Fitting a nanobody to a bacterial four-helix bundle

The surface this nanobody covers is a mostly helical face of a bacterial four-helix bundle protein, together with a few neighbouring loop residues. It mixes nonpolar side chains with polar and charged ones.

The target sequence: MFKFENLKVYQKALVFADIVYRITNSWPKQEIYGLTNQFRRAAISIALNIAEGSSRTNKDFSHFLSLARGSCFECVAILMIAKNQKLITNNQYLDIYGKCLEMSKMLSSLRTKINGN

The starting nanobody: QVQLQESGGGLVQAGGSLRLSCAASGTIRDIARAGWYRQAPGKEREFVATIRGDDRINYADSVKGRFTISRDNAKNTVYLQMNSLKPEDTAVYYCAVLLYNGGFKTYWGQGTQVTVSS

This is the structural model for those sequences.
Amino acid sequence: MFKFENLKVYQKALVFADIVYRITNSWPKQEIYGLTNQFRRAAISIALNIAEGSSRTNKDFSHFLSLARGSCFECVAILMIAKNQKLITNNQYLDIYGKCLEMSKMLSSLRTKINGN
Amino acid sequence: QVQLQESGGGLVQAGGSLRLSCAASGTIRDIARAGWYRQAPGKEREFVATIRGDDRINYADSVKGRFTISRDNAKNTVYLQMNSLKPEDTAVYYCAVLLYNGGFKTYWGQGTQVTVSS
Repeated sequence: MFKFENLKVYQKALVFADIVYRITNSWPKQEIYGLTNQFRRAAISIALNIAEGSSRTNKDFSHFLSLARGSCFECVAILMIAKNQKLITNNQYLDIYGKCLEMSKMLSSLRTKINGN
Repeated sequence: QVQLQESGGGLVQAGGSLRLSCAASGTIRDIARAGWYRQAPGKEREFVATIRGDDRINYADSVKGRFTISRDNAKNTVYLQMNSLKPEDTAVYYCAVLLYNGGFKTYWGQGTQVTVSS
């Protein structure tokens, strides 16, 4: 087991990706190659960037944590599009938005810790 | 339920080549990430190469230009072409795959020995 597997934010990112996969499973099939695919890829990229960065120097890890945080922002943008297209309810929007915000804050905090500040 | 089978390891002279394969069996929907990692005796397991579902590839600095990761989506198989092998490449090589199968889980192979002689 790699050390990054024990990071709380990595574990939350995997759970988040699972939530996105489950929610988008009910979306119209014409979205499969568009918004569904984009959302799923953005969601899993949070976890993947954490994992990739953890195998590198602290400077590189800090960079990959910034990329992971960027993936959280991408998820929010896609979430807003999905809400406007009525693919999700307002309650789903607020719940998923909150999870993205939480992970973004955790990634910023971890990045600060890695940089030795 | 998902099992990974590595193959292609062995003994090779320095400067030689090997190709490792990692085939996934069982029920698989999507590969999110696949990769190769290695562990030399007395050392920690280290990253070698990864390929993501969107085909983004990353290599350890020590293998760049010598190793090539690829995959065959139809066969759920990941490959590592290892060229210009050096004695310091000697290790057990592990395949790891992140899959969605009712949830995201990382699966590890049992490892395959690569030995590079002078």

Residues are numbered sequentially along each chain, not by an antibody scheme. At the start, the nanobody's CDR3 loop lies against target A17, D18, Y21 and I44, while CDR1 reaches target L48. CDR2 meets target S45, L48, N49, E52 and R56, and the framework rests on target F2 and S55.

Every structure and every verdict on binding here comes from computation, not measurement. Each round makes one or more substitutions in the parent, the best nanobody so far, and only a predicted gain replaces that parent.

What does G53H, which gives a CDR2 glycine a polar ring, do to binding?

Result: Predicted affinity is about unchanged. The glycine only grazes target R41, whereas histidine hydrogen-bonds to it and lies against both R41 and I44. The added contacts bring no clear benefit, so G53 stays.

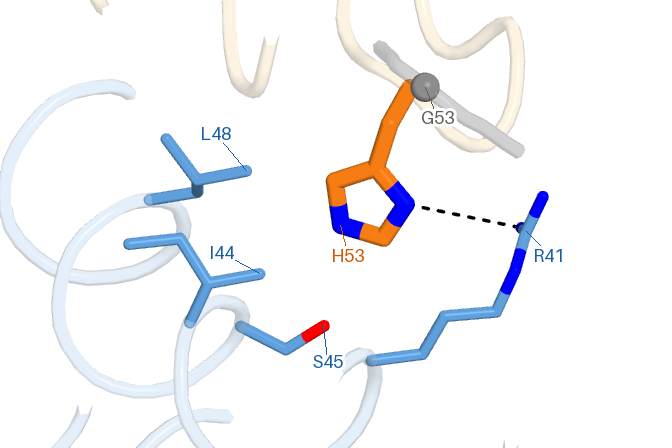
G53H beside target R41 and I44, with the old side chain gray, the new one orange and target residues blue. The close-ups each come from a single predicted structure, whose polar contacts are dashed; some don't hold up in repeat predictions, and the text doesn't count them.

How does the nanobody fare with R52F+D54S+I57T, all in CDR2?

Result: Predicted affinity falls steeply. In the parent, R52 hydrogen-bonds to target S45 and N49 and leans on L48, while binder D54 brushes target R41 and binder I57 has no regular partner. The variant cannot be placed reliably. Phenylalanine cannot make arginine's hydrogen bonds, which makes R52F a suspect, but the three substitutions are not tested apart.

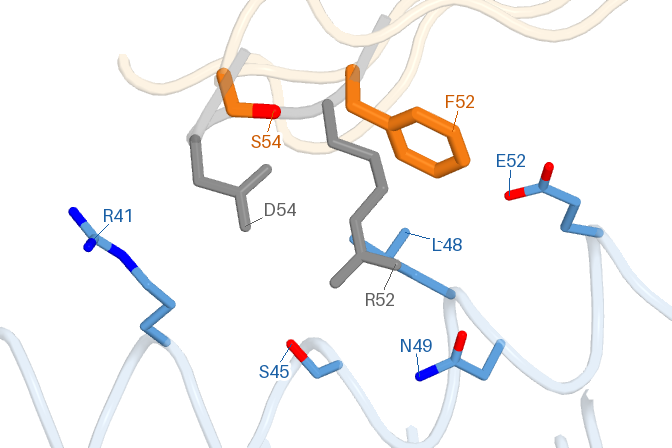
R52F and D54S with target R41, S45, L48, N49 and E52.

What about R33Y, exchanging a positive charge for an aromatic ring in CDR1?

Result: Predicted binding stays level, and the parent stands. Arginine and tyrosine both rest against target L48, which suggests that this contact does not require a charge.

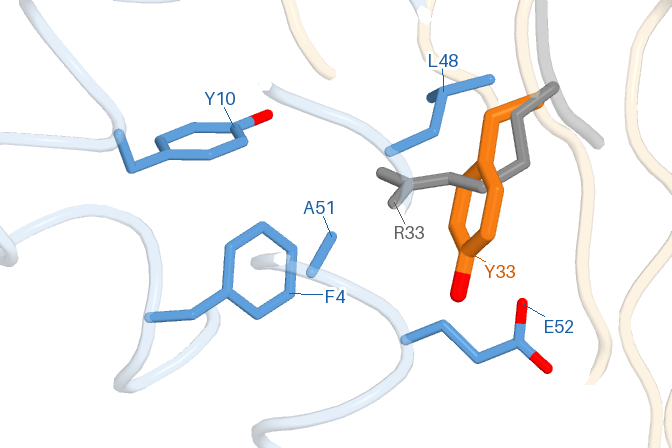
R33Y near target Y10, L48 and E52.

Moving to CDR3, what follows from F104T?

Result: A large predicted loss. The parent's phenylalanine spreads across target A17, D18, Y21 and I44, and with threonine no dependable binding arrangement emerges. A short, partly polar side chain probably cannot cover that patch.

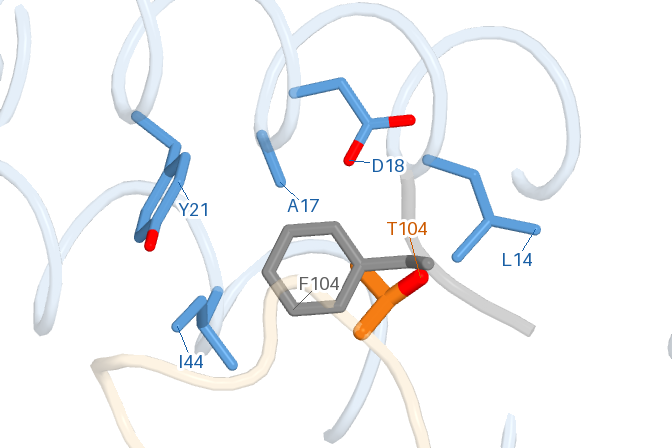
F104T among target A17, D18, Y21 and I44.

And what if the substitution at that position is F104Y?

Result: The variant is predicted to bind about as well as the parent, which keeps F104. Tyrosine still covers target A17, Y21 and I44, though no longer D18. The ring seems to be what counts, with the added hydroxyl merely tolerated.

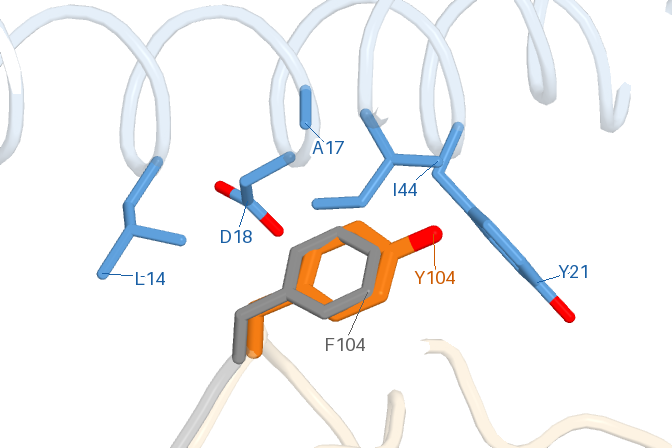
F104Y with target A17, D18, Y21 and I44.

What comes of D30E, which lengthens a CDR1 acid by one carbon?

Result: No real change in predicted affinity. Aspartate scarcely reaches target Y21, while glutamate lies against it and forms a hydrogen bond. That closer contact is not enough to displace the parent.

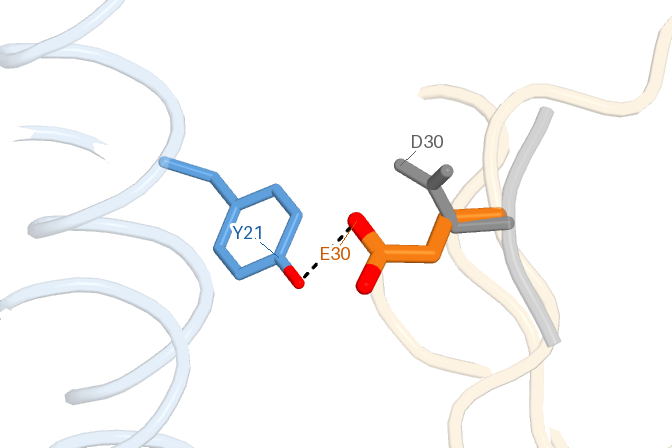
D30E next to target Y21.

How does G53A+Y100L+F104V, placing aliphatic side chains in CDR2 and CDR3, compare with the parent?

Result: It is predicted to bind far worse, and its position on the target is uncertain. The parent's G53 contributes little contact, but its Y100 hydrogen-bonds to target D18 and presses on D18 and Y21, both also touched by binder F104. Removing both rings plausibly undermines CDR3, although this round cannot apportion the loss.

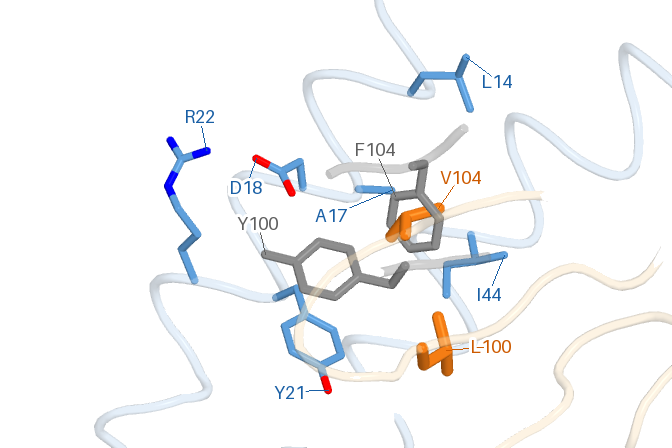
F104V and Y100L with target A17, D18, Y21 and I44.

What does F104V do by itself?

Result: It is predicted to weaken binding greatly, again leaving no trustworthy model of the complex. This substitution alone is thus enough for a large loss. Valine is nonpolar yet fares like threonine, so spanning target A17, D18, Y21 and I44 appears to take a ring's size and shape.

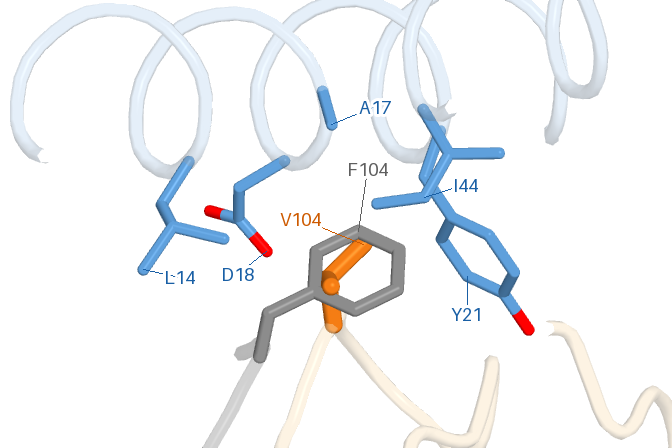
F104V facing target A17, D18, Y21 and I44.

What happens with Y100A, which trims the CDR3 tyrosine to a methyl group?

Result: Predicted affinity falls, though less than with F104V. Alanine lacks both the hydroxyl available to target D18 and the ring that meets D18 and Y21. Their absence is a likely cause, but the variant's own contacts cannot be established.

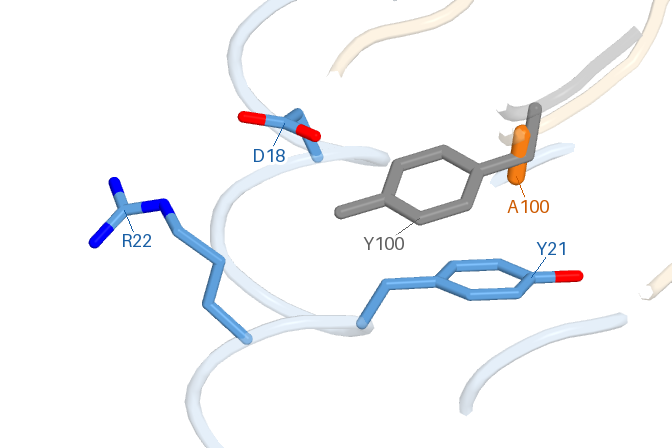
Y100A near target D18, Y21 and R22.

Where does N58H+L98R+Y100R, with one substitution in CDR2 and two in CDR3, leave the design?

Result: With a large predicted loss and no settled placement. The parent's N58 hydrogen-bonds to target E52 and R56, its L98 skims target I44 and L48, and its Y100 engages target D18 and Y21. Putting a charge near nonpolar surface may be costly, as may disturbing those hydrogen bonds, but the effects cannot be separated here.

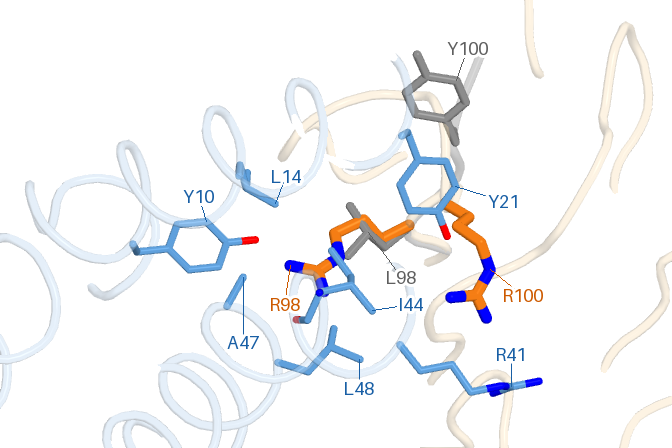
Y100R and L98R, laid onto the earlier design's pose, with target L14, Y21, I44 and L48.

Back in CDR1, what is the effect of R33L?

Result: A predicted gain, and L33 enters the parent. Like arginine, leucine sits against target L48. A compact hydrocarbon probably suits that nonpolar neighbour better than either a long charged chain or the bulkier tyrosine, which made no difference.

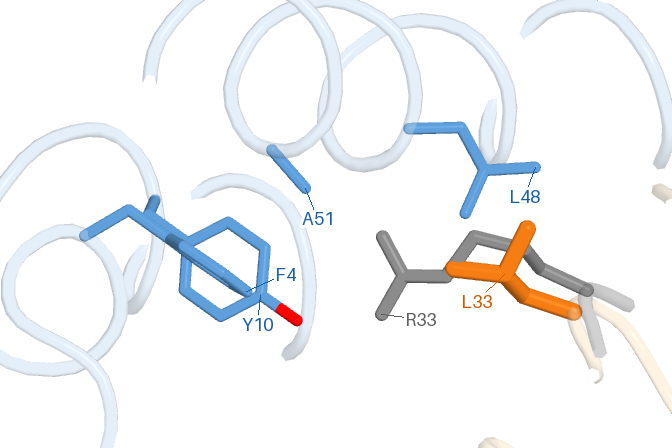
R33L with target F4, Y10, L48 and A51.

How does this parent respond to R29E+N58Q+L98W, one substitution in each CDR?

Result: Predicted binding is much weaker, and the variant has no reliable bound position. Beforehand, binder R29 hydrogen-bonds to target N25 near the like-charged R40, binder N58 bonds to target E52 and R56, and binder L98 now touches target L14. Any relief from reversing the charge seems outweighed, perhaps by lost hydrogen bonds or tryptophan's bulk.

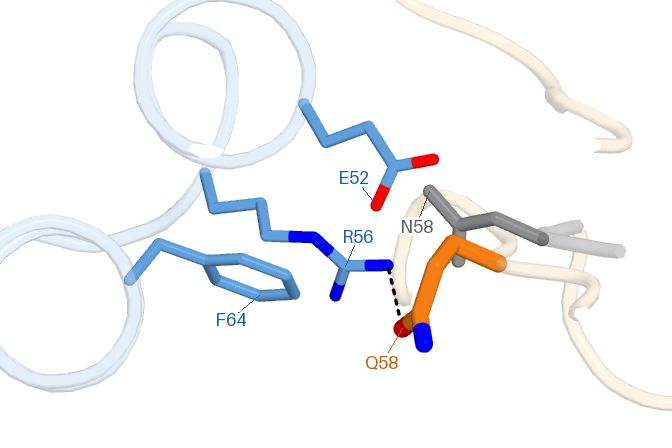
N58Q beside target E52, R56 and F64.

What should we expect from R52Y, a single substitution in CDR2?

Result: Predicted affinity drops sharply. In this parent, R52 lies along target L48, hydrogen-bonds to N49 and forms a salt bridge with target E52. The tyrosine variant yields no convincing complex. Both aromatic replacements tried here accompany large losses, suggesting that the site favors arginine's charge and flexible reach.

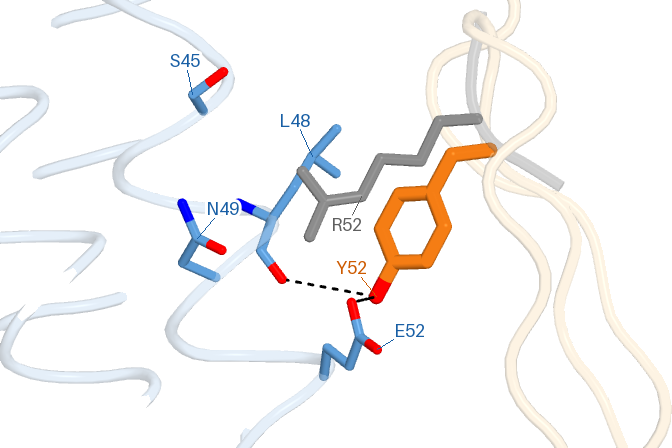
R52Y with target S45, L48, N49 and E52.

What if the CDR1 aspartate becomes nonpolar, through D30L?

Result: The variant is predicted to bind worse. Leucine settles against target Y21, which aspartate hardly meets. Elsewhere, binder Y100 loses its hydrogen bond and packing with target D18, while the backbone of binder F104 gains a bond to D18. That rearrangement may contribute, but the contacts do not establish a cause.

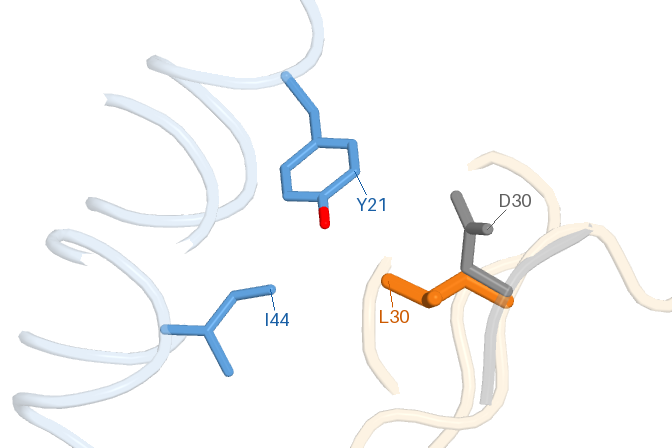
D30L near target Y21 and I44.

What is the combined effect of D30E+Y59W+T106D, in CDR1, CDR2 and CDR3 respectively?

Result: Predicted affinity rises, and all three pass into the parent. Binder E30 again lies against target Y21 and hydrogen-bonds to it. Binder position 59 has no consistent contact before or after. Binder T106 only brushes target E5, whereas D106 packs against target Y10 and hydrogen-bonds to it, despite sitting near the negative E5.

Framework W108 also gains packing and a hydrogen bond with target E5. Target D18 switches from binder Y100 to the F104 backbone, just as with D30L, so that switch need not be harmful. D30E alone was neutral in an earlier parent, and no single substitution can claim this gain.

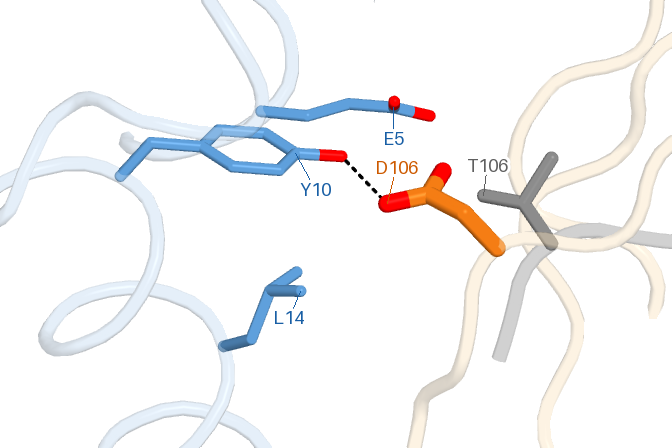
T106D with target E5, Y10 and L14.

What does L99I, which shifts a side-chain branch in CDR3, do to binding?

Result: It is predicted to strengthen binding, and I99 is carried forward. Neither isomer keeps contact with the target. Elsewhere, framework Y37 gains a hydrogen bond to the backbone of target A51 and contact with S55. The backbone of binder R45 bonds to target S55, while that of binder F104 releases target D18. The effect is presumably indirect, perhaps through how the nanobody seats itself.

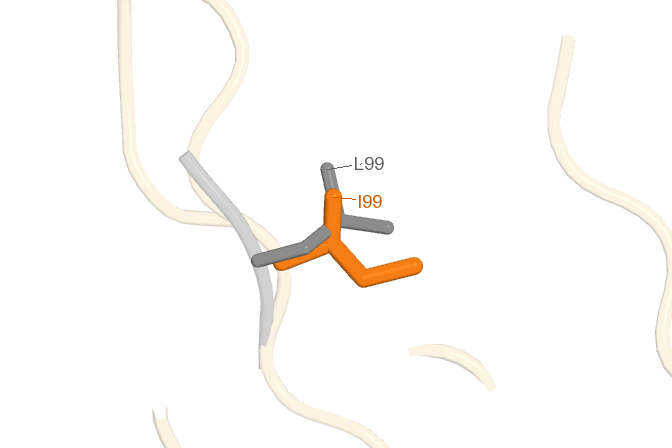
L99I, with no target residue close enough to be drawn.

How does T50R, bringing a long positive side chain into CDR2, work out?

Result: The predicted loss is large. Threonine nestles against target E52 and hydrogen-bonds to it, whereas arginine bonds to the backbone of target A51 instead. Binder L33 loses contact with target E52, and binder Y37 loses its hold on target A51 and S55. Although its charge complements E52, arginine is probably too big for this space.

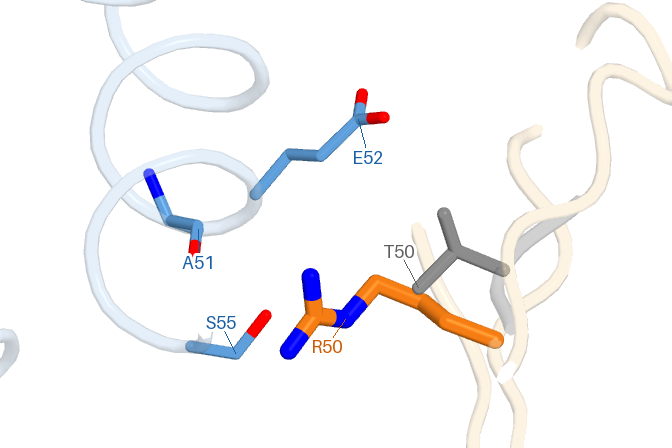
T50R beside target A51, E52 and S55.

And what of N58K, a positive charge elsewhere in CDR2?

Result: Predicted affinity holds about steady, so N58 remains. Both side chains rest on target E52 and F64, but lysine lacks asparagine's hydrogen bond to E52. That bond may be dispensable, or charge attraction may make up for it.

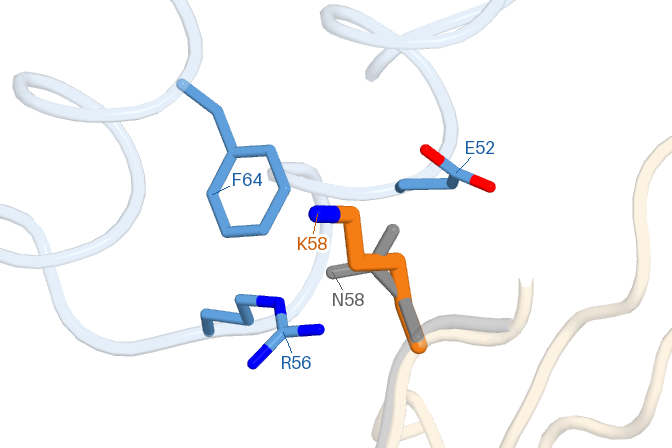
N58K with target E52, R56 and F64.

What happens when Y100R is made in CDR3 without other substitutions?

Result: The nanobody is predicted to bind much worse. In this parent, Y100 again hydrogen-bonds to target D18 and lies against D18 and Y21. Arginine keeps only the Y21 contact, with no salt bridge to D18. Binder E30 also stops packing against target Y21, and the backbone of binder G102 loses its bond to target R22. Taken with Y100A, this suggests that tyrosine helps organize the neighbourhood.

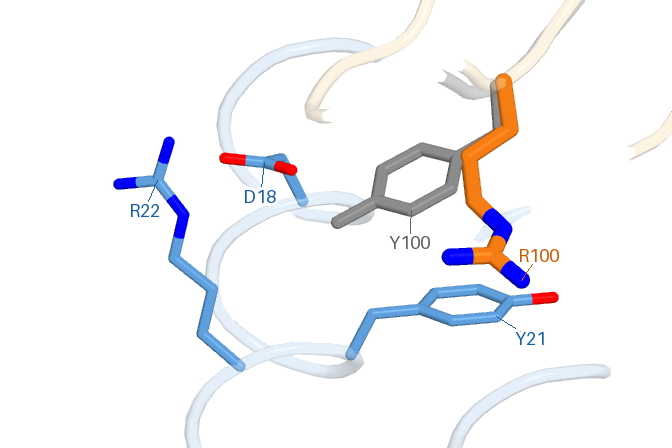
Y100R near target D18, Y21 and R22.

The best design overall carries D30E+R33L+Y59W+L99I+T106D. It is predicted to bind far better than the starting nanobody, and its interface is modelled with confidence.

Its sequence: QVQLQESGGGLVQAGGSLRLSCAASGTIREIALAGWYRQAPGKEREFVATIRGDDRINWADSVKGRFTISRDNAKNTVYLQMNSLKPEDTAVYYCAVLIYNGGFKDYWGQGTQVTVSS

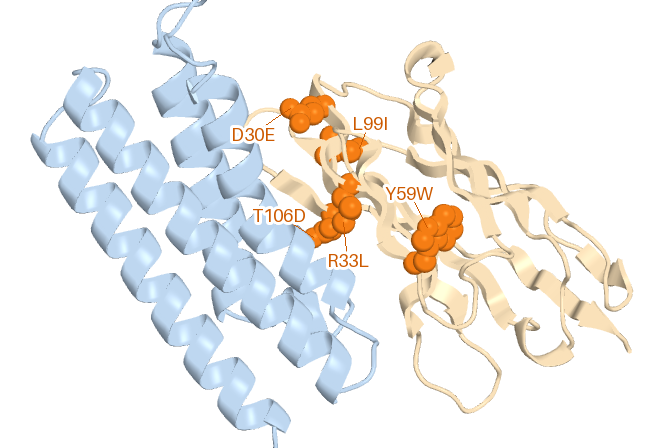
The final complex, with the target pale blue, the binder pale orange and side chains that differ from the start as orange spheres.

What, then, does this target want from a binder? The predictions favor two aromatic rings over target A17, D18, Y21 and I44: phenylalanine or tyrosine at binder position 104, and tyrosine at 100. Around target S45, L48, N49 and E52, they favor arginine at binder position 52, a small polar threonine at 50 and a nonpolar leucine at 33. Binder position 58 accepts asparagine or lysine, and 53 accepts glycine or histidine.

The predictions also favor binder E30, W59 and D106 as a set, with W59 reaching target R56 through its backbone in the final model, and isoleucine at 99 despite its lack of direct contact. Framework Y37, R45, F47 and W108 extend the interface around target F2 and S55, though no round tests them. What the predictions disfavor is shrinking either CDR3 ring, replacing binder R52 with an aromatic residue, putting arginine at 50 or 100, or placing leucine at 30.